User: An aspartate sits in a loop of my target, a MoaF-like domain-containing protein from Pseudomonadota, facing both helices of a minibinder.

The target is: MTDTAFPATGHVFKADYGDPVFRVAFDADGKTLRWAPFAAEDFEAAATTETYKATYIRPGVFMVTWQEADGVTVAHVEDFENDTVHAAITLPDHKFLTLTGSWTRLD

The starting binder is: SIADLTAAQRSAHVQAMQHLLGKYQRRAERARRERLAGPTDRIRRIEKESRQLVGHFQRRLAEYAQ

A model of the two together, with the target as the first chain:
């Protein structure tokens, strides 16, 4: 049976682009995540909560999307098989960025 | 490493960090204003951590300017 459940629910991941590096905590509810720069010494103080959608693409690969309060739009391809993340990010001023990094579970 | 990035990759990393720098500058300033109006321990922690991250991104951006 193909497992289509999102693997990151309830777990904490590191998105390592070299610069920046993030800690991403997926809440157990399957609906929200909290993120902060990995350099944060106090995660709770630095964190921002987002409501996300995870879309099954194929075994081990999900597209994860959200929009931040300031208008930032994020689309991730999270590859749990190969431990990679690809981010497409639109900033509030409409600049468009792509980043590729490692995606590893911390807990 | 930074040296291995293409010009387009460097631009994406720099813009991501500039955005985060701005985000935590504004977060620190909002927390400072709230602390002056009626501080709590949580608001002090937010200001402290936000200023720490501003410093972090300033240092990382300086590495890309070389």

What surrounds that aspartate?

Reply: It is target D19, beside P20. The site also spans strand residues such as F22, W35 and P37, an acidic loop from A39 to D42, and a short helix containing A45 and A46. All structures and binding effects here are predicted, not measured. Each mutant is compared with the reference, the best design so far.

User: Binder Q15, in helix 1, rests against target L97. Does Q15L strengthen or weaken the complex?

Reply: Neither, by prediction, so Q15 stays. The leucine only grazes target L91, K95 and L97, probably burying too little surface for its hydrophobicity to matter.

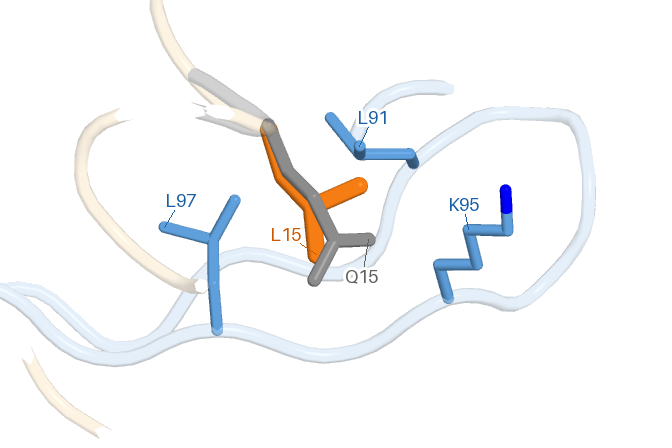
Q15L near target L91, K95 and L97, with the old side chain gray, the new one orange and target residues blue. In every panel, a dashed line is a polar contact in that particular model; the text follows the consensus of the predictions, so the two can differ.

User: Binder K23, in helix 1, lies against target W35 and forms salt bridges with target E68 and D70. So if I introduce K23G, does binding go down?

Reply: Yes, predicted binding drops steeply, and K23 is kept. The mutant cannot be placed reliably on the target. Glycine removes both the charge and the carbon chain covering the tryptophan, and it tends to destabilize helices, so any of these could contribute.

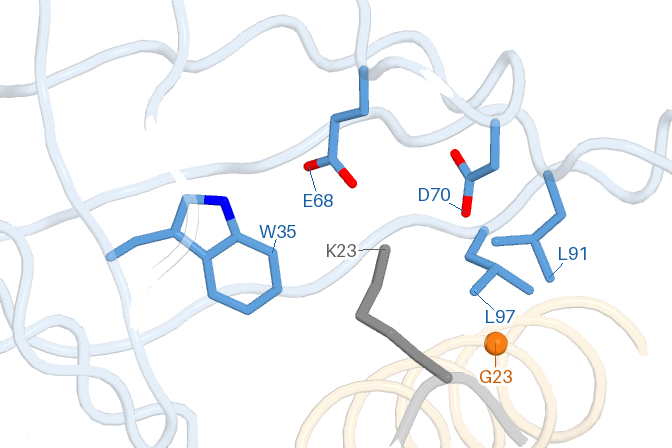
K23G overlaid on the reference pose, with target W35, E68, D70, L91 and L97.

User: Binder Y64, late in helix 2, hydrogen-bonds to target D19 and presses against it. Does Y64A cost us anything in binding?

Reply: Yes, a great deal of predicted binding is lost, so Y64 stays. No dependable bound arrangement emerges. Alanine has neither a hydroxyl nor a ring, which probably leaves this end of the helix without its hold on the aspartate.

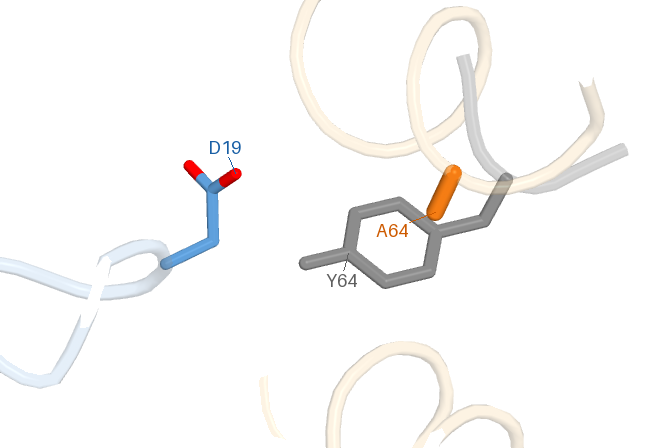
Y64A overlaid on the reference pose, with target D19.

User: Binder R60, in helix 2, also touches target D19 and forms a salt bridge with it. How should R60K be ranked against the reference?

Reply: Level with it in predicted binding, so R60 remains. Lysine keeps both the contact and the salt bridge, suggesting that either long cation serves. Elsewhere, binder H13 gains a hydrogen bond to the backbone of target Y17, binder E63 comes near the like-charged target D19, and binder R27 stops packing against target A46.

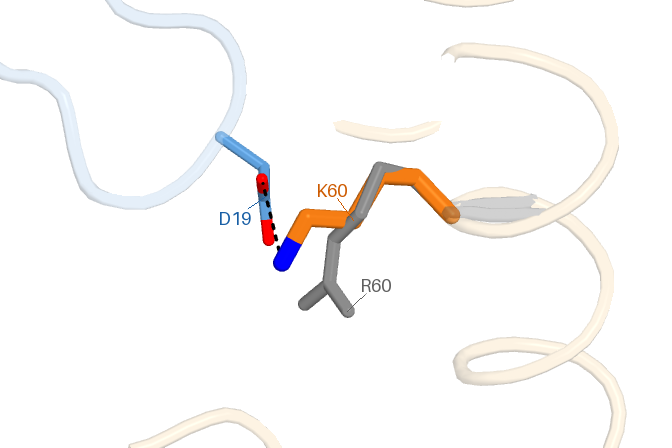
R60K beside target D19.

User: Binder Y24, in helix 1, sits against target P37 and A46 and hydrogen-bonds to the A46 backbone. Does Y24R weaken binding?

Reply: Yes, severely in the prediction, and Y24 is retained. The mutant has no trustworthy position on the target. A flat ring suits a proline and alanine surface, and a flexible, charged arginine probably cannot replace that fit, even on an acidic target.

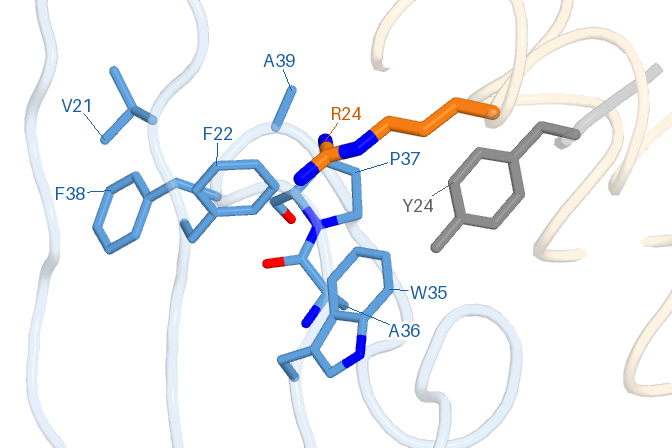
Y24R overlaid on the reference pose, with target V21, F22 and W35 through A39.

User: Binder H13, in helix 1, touches target Y17 and L99 and hydrogen-bonds to the backbone of target D19. Is the binder worse after H13R?

Reply: No, it is predicted to bind better, and this mutant becomes the reference. Arginine hydrogen-bonds to the backbone of target Y17 and lies along target G18 and D19. Its reach and positive charge plausibly suit this acidic loop. Binder K23 also trades its salt bridges for a hydrogen bond to target T48, so the gain may not be entirely local.

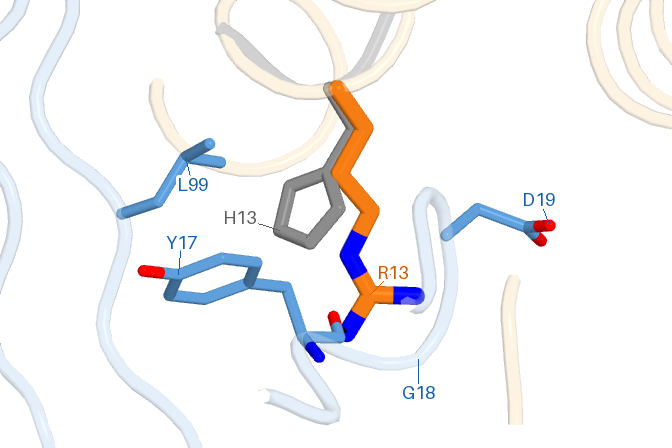
H13R with target Y17, G18, D19 and L99.

User: Binder G22, in helix 1, has no persistent contact with the target. Does G22R strengthen or weaken the complex?

Reply: It is predicted to do neither, and G22 stays. Arginine finds no lasting partner either. It generally suits a helix better than glycine, but no benefit shows here.

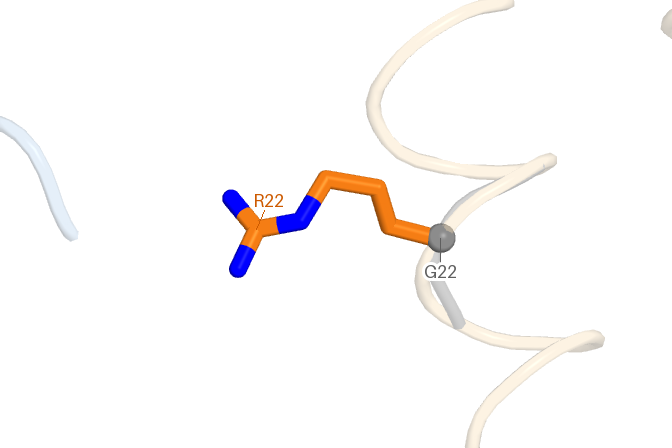
G22R, with no target residue close enough to draw.

User: In the reference, binder M17 in helix 1 leans on target D19 and P20. So if I introduce M17L, does binding go down?

Reply: No, predicted binding holds steady, and M17 remains. Leucine covers the same residues, so a similarly sized nonpolar side chain seems sufficient. Binder H19 loses a hydrogen bond to target D70, without evident cost.

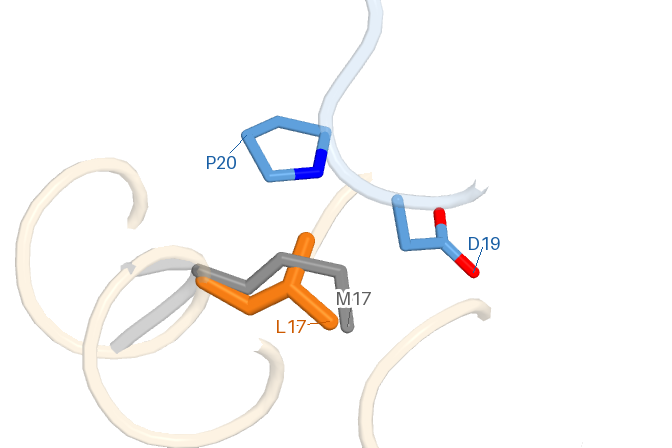
M17L beside target D19 and P20.

User: With R13 in place, binder Q15 only brushes target L91, K95 and L97. Does Q15L cost us anything in this background?

Reply: No cost; predicted binding holds, and the reference keeps Q15. Leucine now settles against target K95, but as before brings no gain, which suggests a peripheral position.

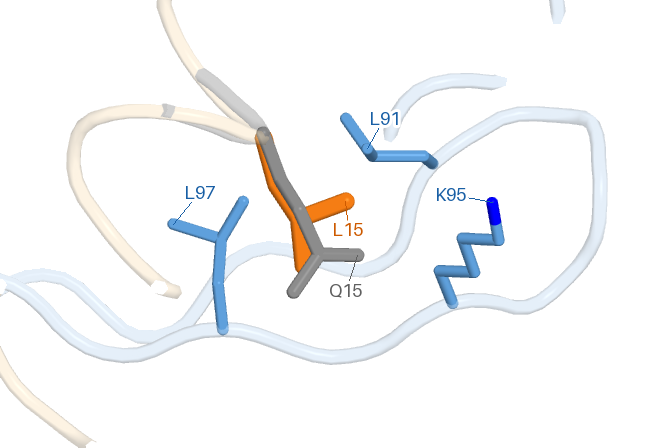
Q15L in the R13 background, with target L91, K95 and L97.

User: Binder H56, in helix 2, rests on target A39. How should H56I be ranked against the reference?

Reply: The predictions put it level, so H56 stays. Isoleucine hardly reaches the alanine. Binder M17 also slips off target P20, and binder E49 moves away from target E41, losing packing but easing a like-charge encounter. Either these contacts matter little or the changes offset each other.

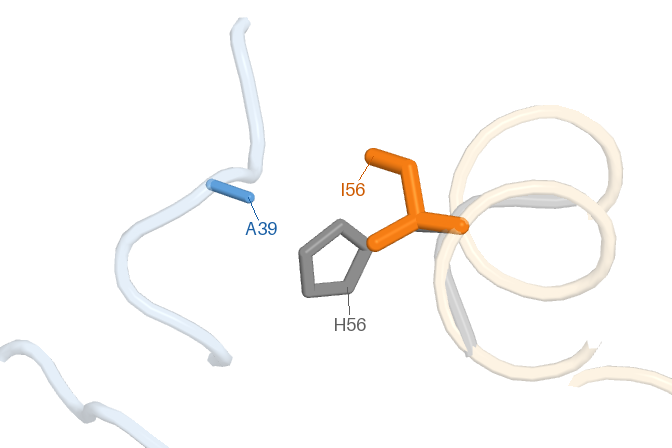
H56I near target A39.

User: Binder I43, in helix 2, makes no lasting contact with the target. Does I43V weaken binding?

Reply: No, it greatly strengthens predicted binding, and the mutant, carrying R13 and V43, is the new reference. Valine also stays clear of the target, so contacts do not explain the gain. A smaller side chain might change how the binder's helices sit together, but that is speculation.

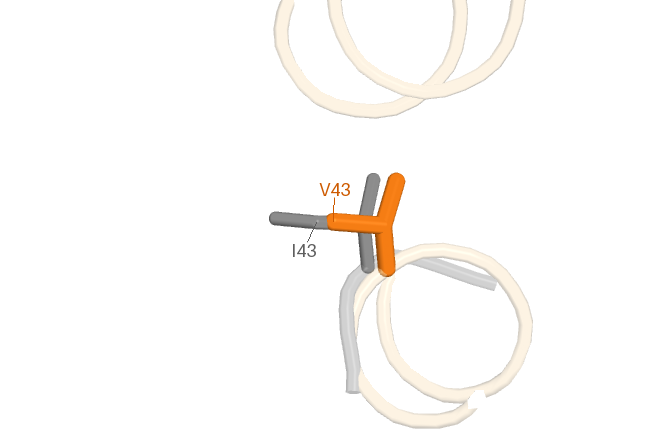
I43V, with no target residue within drawing range.

User: Binder Q18, in helix 1, also lacks a regular target partner. Is the binder worse after Q18E?

Reply: No, it is expected to bind about the same, and Q18 is kept. Glutamate makes no sustained contact, so its charge is probably too far from the target's acids to matter.

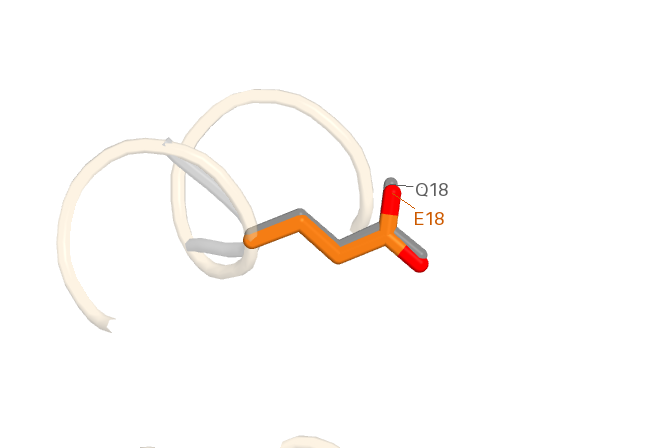
Q18E, with no target residue near enough to show.

User: Binder E49, in helix 2, nestles against target A40, E41, D42, A45 and A46. It hydrogen-bonds to the backbone of E41 and D42, though close to the negative charge of E41. Does E49D strengthen or weaken the complex?

Reply: Neither, according to the prediction, so E49 stays. Aspartate keeps those backbone hydrogen bonds, packs only against target D42 and A45, and avoids the like-charge approach. The hydrogen bonds may be what counts, or reduced repulsion may compensate for lost packing.

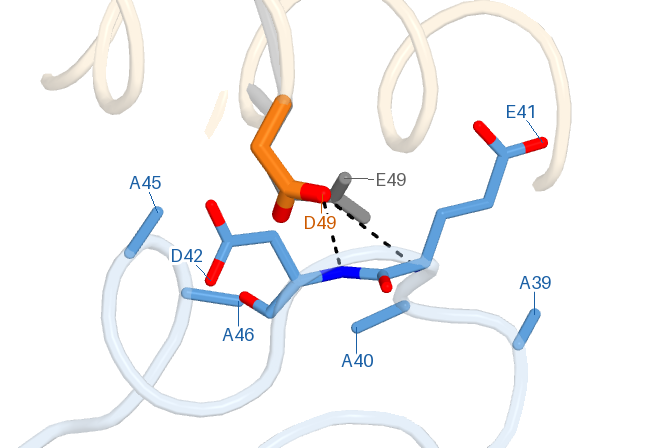
E49D with target A39 through D42, A45 and A46.

User: Binder M17 still lies against target D19 and P20. So if I introduce M17E, does binding go down?

Reply: Yes, predicted binding falls sharply, and M17 is retained. Glutamate touches the same residues but puts a negative charge beside target D19. Binder R13 also loses contact with target G18, and binder H19 loses its hydrogen bond to target D70. Since leucine is tolerated even without that bond, charge repulsion is the likely cause.

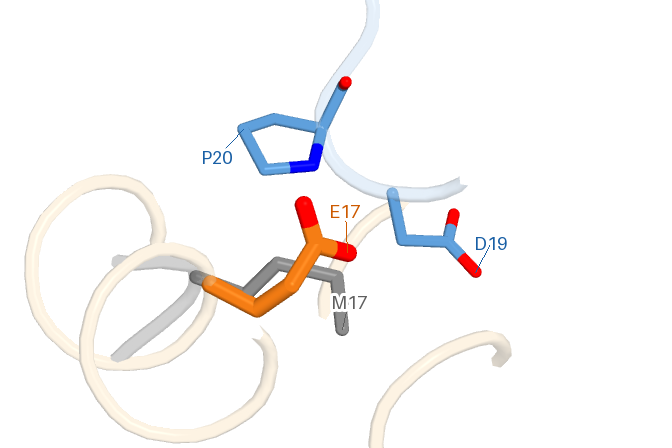
M17E beside target D19 and P20.

User: Binder E63, late in helix 2, has no consistent contact with the target. Does E63A cost us anything in binding?

Reply: No, it gains predicted binding, and A63 joins R13 and V43 in the reference. Alanine makes no lasting contact, and binder R27 even loses a hydrogen bond to target T48, so direct contacts offer no explanation. E63 does approach target D19 in the R60K mutant, so removing its charge may relieve some repulsion.

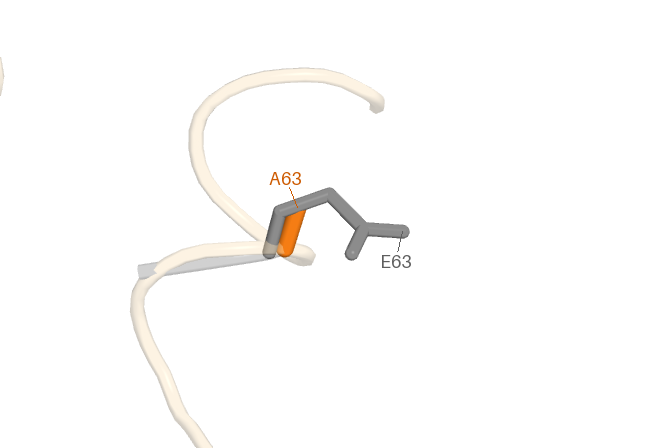
E63A, with no target residue close enough to appear.

User: Binder Y64 still hydrogen-bonds to target D19 and packs against it. How should Y64H be ranked against the reference?

Reply: Far below it in predicted binding, so Y64 stays. Histidine keeps a hydrogen bond to the aspartate but loses the packing. Binder R60 now packs against target D19, while binder R13 comes away from target G18. Taken with Y64A, this suggests that a hydrogen bond alone is insufficient and that tyrosine's larger ring and reach matter.

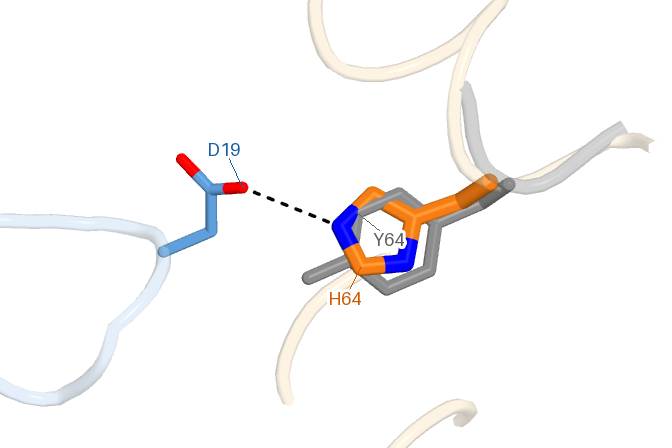
Y64H beside target D19.

User: Which design comes out best overall?

Reply: The one carrying H13R, I43V and E63A. It is predicted to bind far better than the starting binder, with a confidently modelled interface.

Its sequence is: SIADLTAAQRSARVQAMQHLLGKYQRRAERARRERLAGPTDRVRRIEKESRQLVGHFQRRLAAYAQ

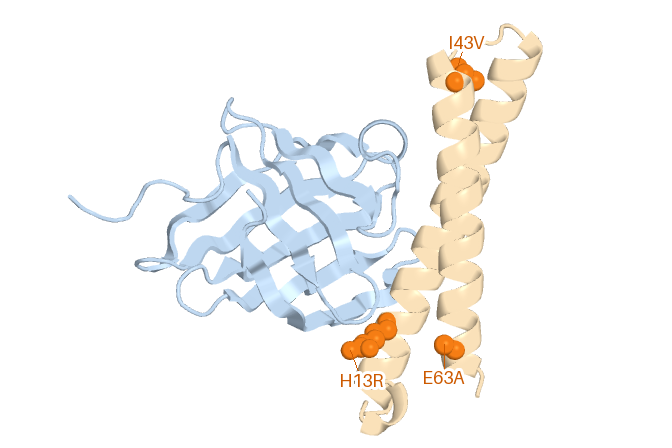
The whole final complex, with the target pale blue, the binder pale orange and side chains that differ from the start as orange spheres.

User: What does this target want from a binder?

Reply: The predictions favor surrounding target D19 with complementary binder side chains: arginine at 13, a nonpolar methionine or leucine at 17, arginine or lysine at 60, and tyrosine at 64. They also favor binder K23 against target W35, and binder Y24 against target P37 and A46. Either acid at binder 49 can hydrogen-bond to the backbone of target E41 and D42. Binder H19, L20, R27, R45, L53 and F57 fill out the modelled interface, though no mutant tests them.

Away from direct contact, the predictions favor valine at binder 43 and alanine at 63, for uncertain reasons, while 15, 18, 22 and 56 tolerate the substitutions tried. They argue against an acid at binder 17, glycine at 23, and giving up the tyrosine at 24 or 64.